Researcher: The target is Exosporium protein C from Bacillota: MDIPENPGFTFQTILQVDVTTTIPGERVRLDSMIETLIDTFNAETLYTCRLTFRFTRTGDVQIIEADSHVINFVKPVGSSSVIIDIHNLTWTDIPPGPGTYTYSLEIRRGTGVFEFNIDRVLVLARSMDAIVFPPSP

The starting nanobody, numbered sequentially along its chain, is: QVQLVESGGGLVQPGGSLRLSCAASGFTFSNAQMNWYRQVPGQGLEWVTSIYTGGNTRYADSVKGRFTVSRDNPKSTVSLQMNSLKPEDTGVYYCMAAIFEGELTNHWGQGTQVTVSS

The two are predicted to dock like this:
């Protein structure tokens, strides 16, 4: 999945899971793994990139600013550099009551202040699981 | 001090063309990634295009094939040729310089209005 630069400072959904809760106060734990590829132009020597992730629930927004992946390096002109990272993100949510909720994991590529000479950002392998726990005592 | 001044905006009919220009000063222009953004009425700020330090270009899908970005390093200018303009292209267009000298800094122009209306 290609992640375009600054799509109006909005997030793109990369994972979704539906969760049903049956008892008030149940907790939903989200566990995720995301593989990203950052690609650079062959003609440039200096690079930086930042990725921002968040979890959302239908009707509400929960923000986890997870990894800021900042790349500062020099390479010879004509060389390609591909950076592959694995991101593990977790969140525990208490929905407002029993019901069926859609949880989304969203990504935003650089906010205009955190990218320099980046060609592509791809989301590759990815998964998200949800586990419902009983209400806290 | 870094300065960016956009020009070339105006009123144009659908299907028309405009050429925006951004005059830059106060930094080594050839070391900057130059970008165009737009503020569309009723929407947030939207990335339009980038031209990188080596001359490679990227475009938003909504403008690809209609817009062309270019840079003239000796004149410290970046230009945006906008063809086949649509009412959806109406907005304030901003030039942005990304400069990486020890750290990344971003600098914005004041913007130029583009109005596409029949």
């Amino acid at each position: 999945m290609d992640i375009p630069e600054n799509p109006g400072f909005t997030f793109q959904t990369i994972l979704q899971v539906d969760v049903t809760t049956t008892i008030p106060g149940e907790r939903v734990r989200l566990d995720s793994m995301i593989e990203t590829l950052i690609d650079t132009f062959n003609a440039e020597t200096l690079y930086t990139c930042r990725l921002t992730f968040r979890f959302t629930r239908t009707g509400d927004v929960q923000i986890i600013e997870a990894d800021s992946h900042v790349i500062n390096f020099v390479k010879p002109v004509g060389s390609s550099s591909v950076i592959i990272d694995i991101h593990n993100l977790t969140w525990t949510d208490i929905p407002p009551g029993p019901g069926t909720y859609t949880y989304s994991l969203e990504i935003r590529r650089g906010t205009g202040v955190f990218e320099f000479n980046i060609d592509r950002v791809l989301v590759l392998a990815r998964s998200m699981d949800a586990i419902v726990f009983p209400p806290s005592p | 001090q870094v300065q960016l001044v956009e020009s070339g905006g105006g009123l144009v009919q659908p299907g028309g063309s405009l050429r925006l220009s951004c005059a830059a000063s106060g930094f080594t222009f050839s070391n900057a990634q130059m970008n165009w953004y737009r503020q569309v009425p009723g929407q947030g700020l939207e990335w339009v295009t980038s031209i990188y330090t080596g001359g490679n270009t990227r475009y938003a899908d909504s403008v690809k094939g209609r817009f062309t970005v270019s840079r003239d390093n000796p004149k410290s200018t970046v230009s945006l040729q906008m063809n086949s303009l649509k009412p959806e292209d109406t907005g304030v267009y901003y030039c942005m310089a990304a400069i990486f000298e020890g750290e990344l800094t971003n600098h914005w122009g004041q913007g130029t209005q583009v109005t596409v209306s029949s």

Modeller: All structures and binding outcomes here are computed, not measured.

Researcher: What does R58K do in the binder's CDR2?

Modeller: Computed binding goes up. Lysine keeps arginine's contact with target F41, its salt bridge to D119 and its hydrogen bond to that residue's backbone. It also fits against D119, which may outweigh lying near the target's like-charged R109. This becomes the best design so far.

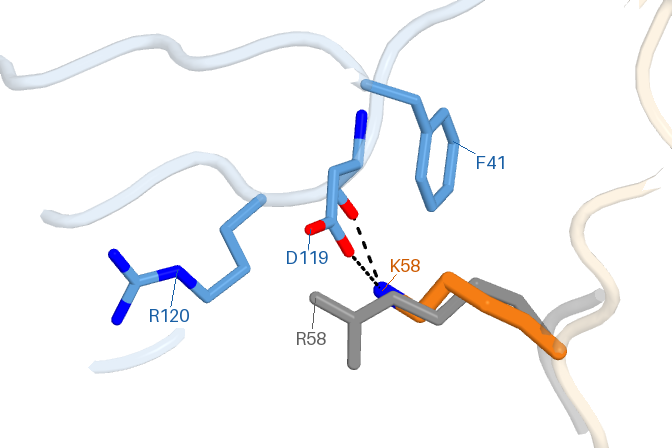
R58K beside target F41, D119 and R120, with the old side chain gray, the new one orange and target residues blue. Each close-up shows one of several predicted models, with close polar atoms joined by dashes; the discussion ignores those that don't recur across predictions.

Researcher: What about N31H in CDR1 with Y52P in CDR2?

Modeller: Computed binding goes down sharply, and the mutant cannot be placed reliably. N31 only grazes target F116, whereas Y52 rests against F41 and N117. Proline removes that aromatic ring and constrains the backbone, making it the likelier cause, though the swaps come together.

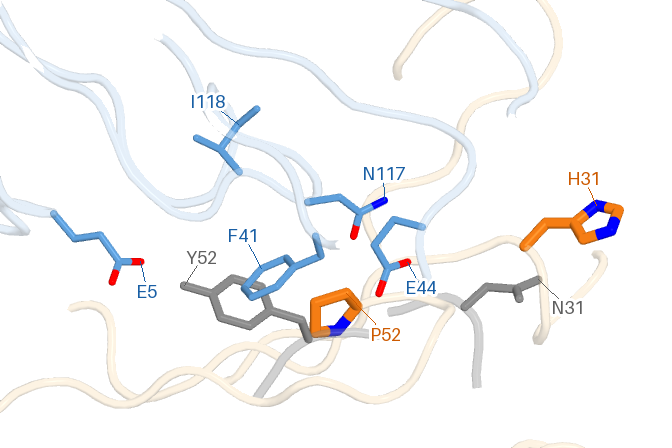
Y52P and N31H near target F41, E44 and N117.

Researcher: And N31E with Y52W?

Modeller: Again computed binding goes far down, with no dependable structure. Tryptophan is aromatic but may be too bulky for tyrosine's place by target F41 and N117. Glutamate at 31 could also be repelled by the target's E44.

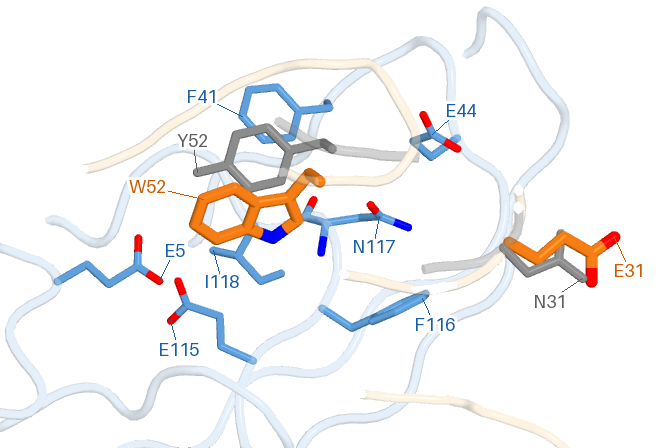
Y52W and N31E near target F41, E44, F116 and N117.

Researcher: Suppose K58R is paired with F100E in CDR3?

Modeller: The mutant's computed binding goes down steeply, and its placement becomes uncertain. Restoring arginine leaves just the starting design plus F100E, which points to the glutamate. F100 lies against target L46, T48 and F116, a largely hydrophobic patch where a charge is probably costly.

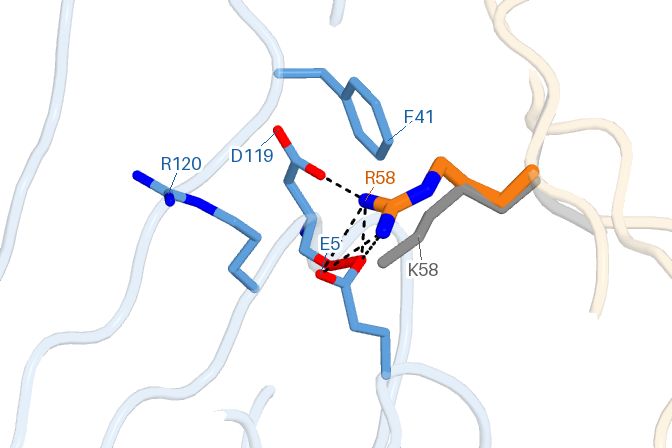
K58R beside target E5, F41, D119 and R120.

Researcher: How do Q33T in CDR1 and K58Y fare?

Modeller: They send computed binding a long way down, leaving no trustworthy pose. Q33 touches target F116 and hydrogen-bonds to the N117 backbone, which the shorter threonine may not reach. Tyrosine cannot replace lysine's salt bridge to D119. Either loss could matter.

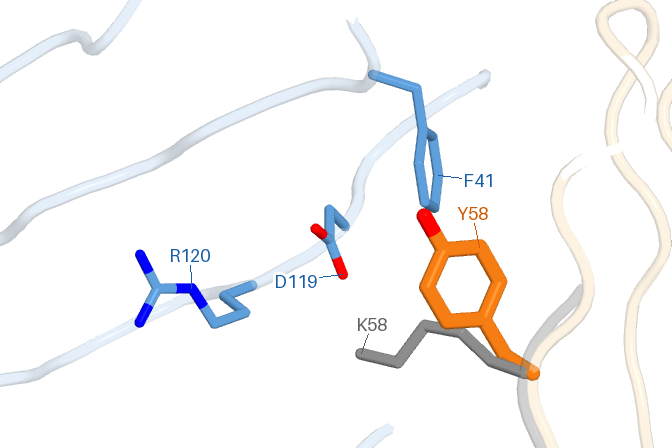
K58Y laid onto the earlier design's pose, near target F41, D119 and R120.

Researcher: What happens with N56L in CDR2 and A98W in CDR3?

Modeller: Computed binding goes down heavily, and no arrangement is convincing. N56 sits against target F41, while A98 just brushes G112 and F116. Tryptophan may not fit where alanine does, but leucine's share is unknown.

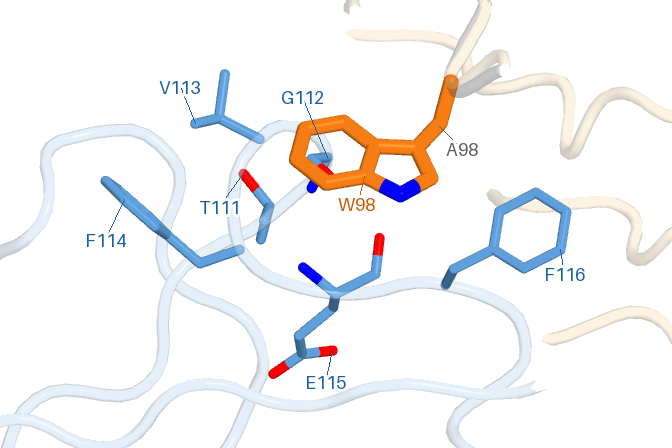
A98W laid onto the earlier design's pose, beside target T111 through F116.

Researcher: And N31K with F100M?

Modeller: With this pair, computed binding goes up. K31 forms a salt bridge with target E44, where asparagine only skimmed F116. Flexible, hydrophobic methionine keeps phenylalanine's contacts with L46, T48 and F116. Elsewhere, binder T53 settles against target E44 and binder K58 reaches target E5. Either swap could be responsible, and both carry forward in the best design so far.

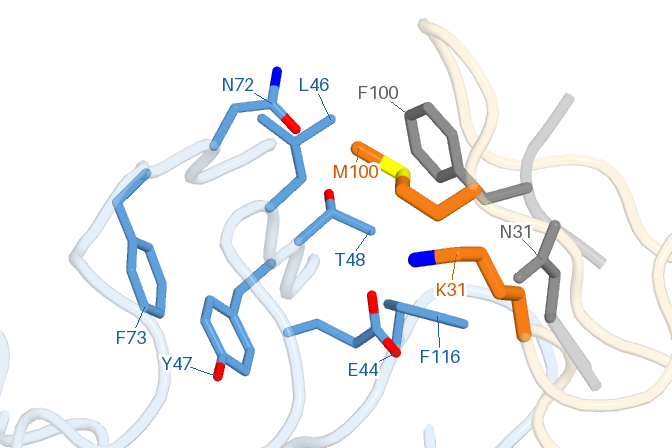
F100M and N31K near target E44, L46, T48 and F116.

Researcher: What does M100I do alone?

Modeller: It takes computed binding down. Isoleucine still meets target L46 and F116 but loses T48, and binder K58 loses its salt bridge to target E5. A shorter, branched side chain apparently covers this patch less well, so methionine stays.

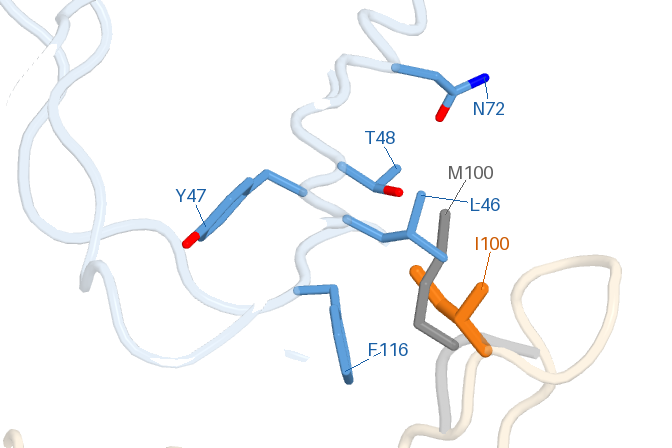
M100I beside target L46, T48 and F116.

Researcher: How about T53R in CDR2 with M96I in CDR3?

Modeller: Computed binding goes down by a wide margin. Arginine gains a salt bridge with target E44 but gives up threonine's hydrogen bonds to E44 and N117 and its contact with F116. Isoleucine keeps methionine's contact with target V113 and loses G112. Binder Q33 picks up hydrogen bonds to the target backbone, yet the gains seem not to repay the losses.

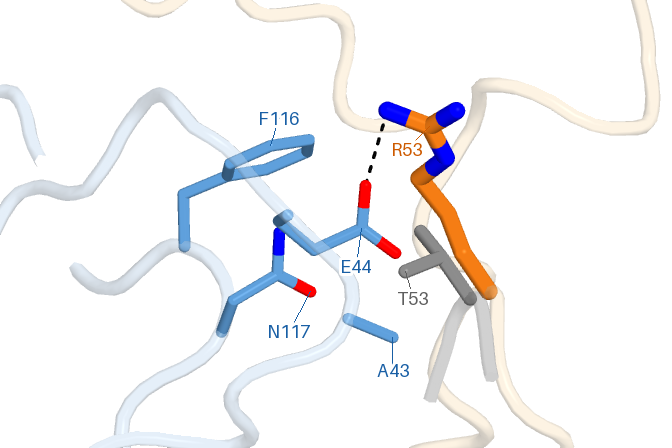
T53R beside target A43, E44, F116 and N117.

Researcher: What if Q33K accompanies K58R?

Modeller: Here computed binding goes down sharply, and the binder's position is unresolved. Lysine may not reproduce Q33's fit against target F116 and the N117 backbone. K58 bridges target E5 and D119, and arginine at least keeps that charge. Since the starting design accommodates arginine, Q33K is the stronger suspect.

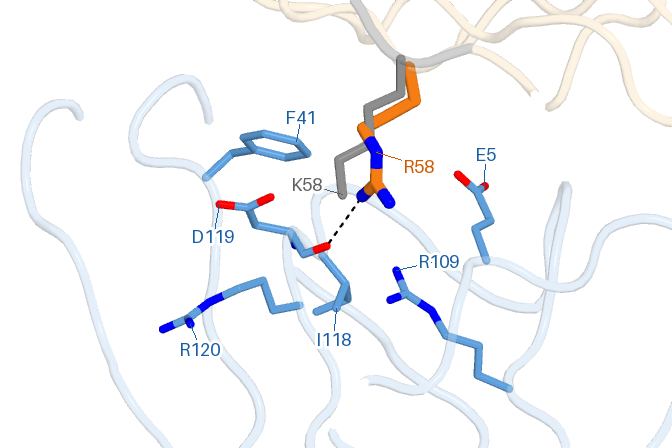
K58R near target E5, F41, R109 and D119.

Researcher: And Y52Q with N56S?

Modeller: Computed binding goes far down, without a reliable complex to inspect. Both original residues touch target F41, and Y52 also meets N117. Removing the ring and shortening its neighbour plausibly leaves F41 poorly covered.

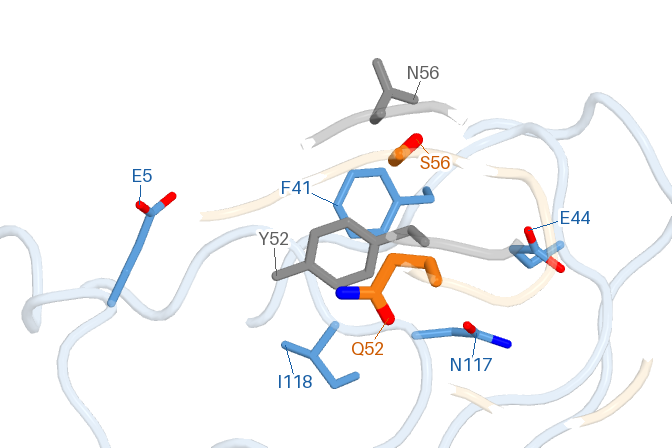
Y52Q and N56S near target F41, E44 and N117.

Researcher: What about Y52D by itself?

Modeller: That single swap drives computed binding steeply down and leaves the pose in doubt. Aspartate offers no broad face to target F41 and N117, and brings negative charge near E5. This is the most direct evidence that the tyrosine matters.

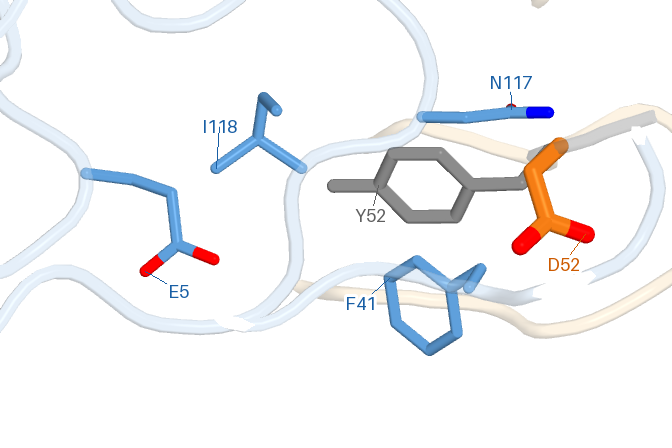
Y52D laid onto the earlier design's pose, near target E5, F41 and N117.

Researcher: How does K58L do with N106L in CDR3?

Modeller: Computed binding goes down greatly, and no placement is credible. Leucine at 58 cannot form salt bridges to target E5 and D119. At 106, its side chain cannot hydrogen-bond to the target's V113 backbone as asparagine does. Both remove polar partners, so the cause cannot be assigned.

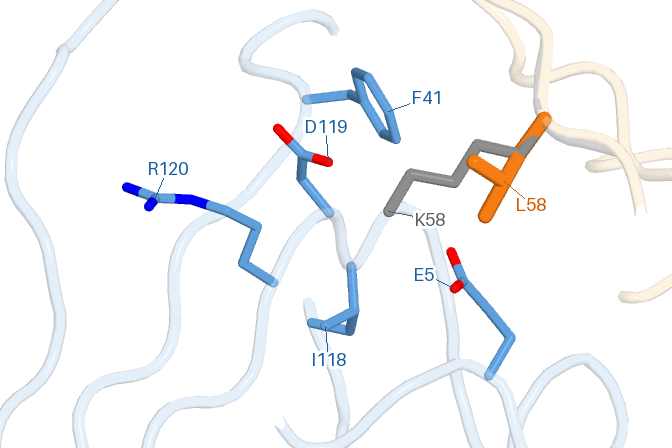
K58L laid onto the earlier design's pose, near target E5, F41 and D119.

Researcher: What comes of T57I in CDR2 with N106H?

Modeller: The pair moves computed binding up. Histidine preserves asparagine's contact with target V113 and the hydrogen bond to its backbone, while neither residue at 57 steadily touches the target. These contacts don't explain the gain, but the framework's may: W47 gains a backbone hydrogen bond with target P7 and touches T111, and A60 also meets P7. Both swaps join the best design so far.

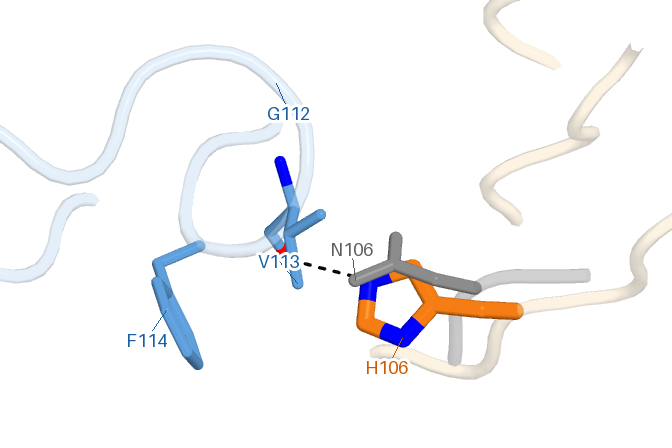
N106H beside target G112, V113 and F114.

Researcher: And M100L with H106F?

Modeller: Computed binding goes down sharply. Leucine keeps target L46 and F116 but loses T48, just as isoleucine does. Phenylalanine touches V113 and F114 but lacks histidine's hydrogen bond to the V113 backbone. Framework Y37 and W47 also lose hydrogen bonds to target T111 and P7, respectively. Added hydrophobic contact seems a poor trade, though neither swap is isolated.

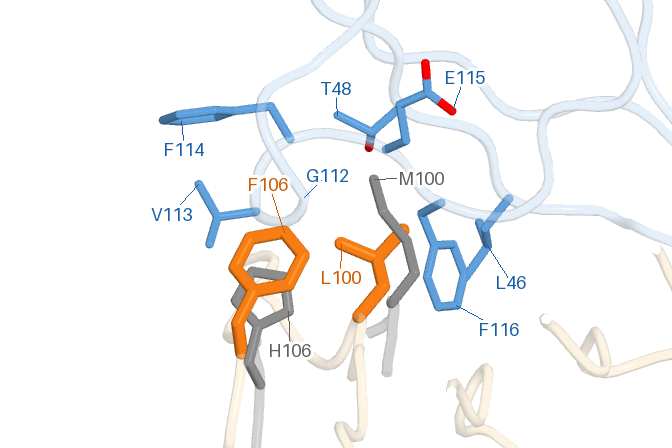
M100L and H106F near target L46, T48, V113, F114 and F116.

Researcher: Which design comes out best overall?

Modeller: The one carrying N31K, T57I, R58K, F100M and N106H. Its computed binding is far above the start's, with moderate confidence in the predicted interface. Its sequence is: QVQLVESGGGLVQPGGSLRLSCAASGFTFSKAQMNWYRQVPGQGLEWVTSIYTGGNIKYADSVKGRFTVSRDNPKSTVSLQMNSLKPEDTGVYYCMAAIMEGELTHHWGQGTQVTVSS

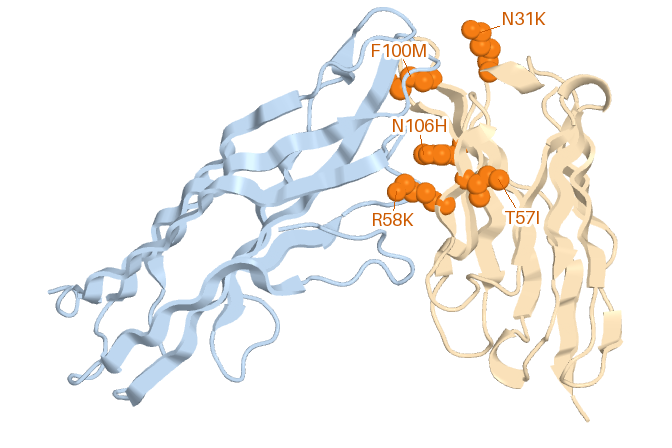
The final complex, with the target pale blue, the binder pale orange and the changed side chains as orange spheres.

Researcher: So what does this target want from a binder?

Modeller: In CDR2, the predictions favor tyrosine at 52 against target F41 and N117, threonine at 53 hydrogen-bonding to E44 and N117, and lysine at 58 pairing with E5 and D119. In CDR1, they favor glutamine at 33 for the target's N117 backbone. Lysine at 31 is less certain, since its salt bridge to E44 is not among the final contacts.

In CDR3, they favor a long hydrophobic residue such as methionine at 100, spanning target L46, T48 and F116, with binder L104 alongside and a hydrogen-bond donor at 106 for the target's V113 backbone. Framework Y37 and W47 extend the interface toward target P7, T111 and V113.

They disfavor replacing Y52, and putting an acidic or branched aliphatic residue at 100. On the weaker evidence of paired swaps, they also disfavor removing the charge at 58, losing the donor at 106, and adding bulk at 53 or 98.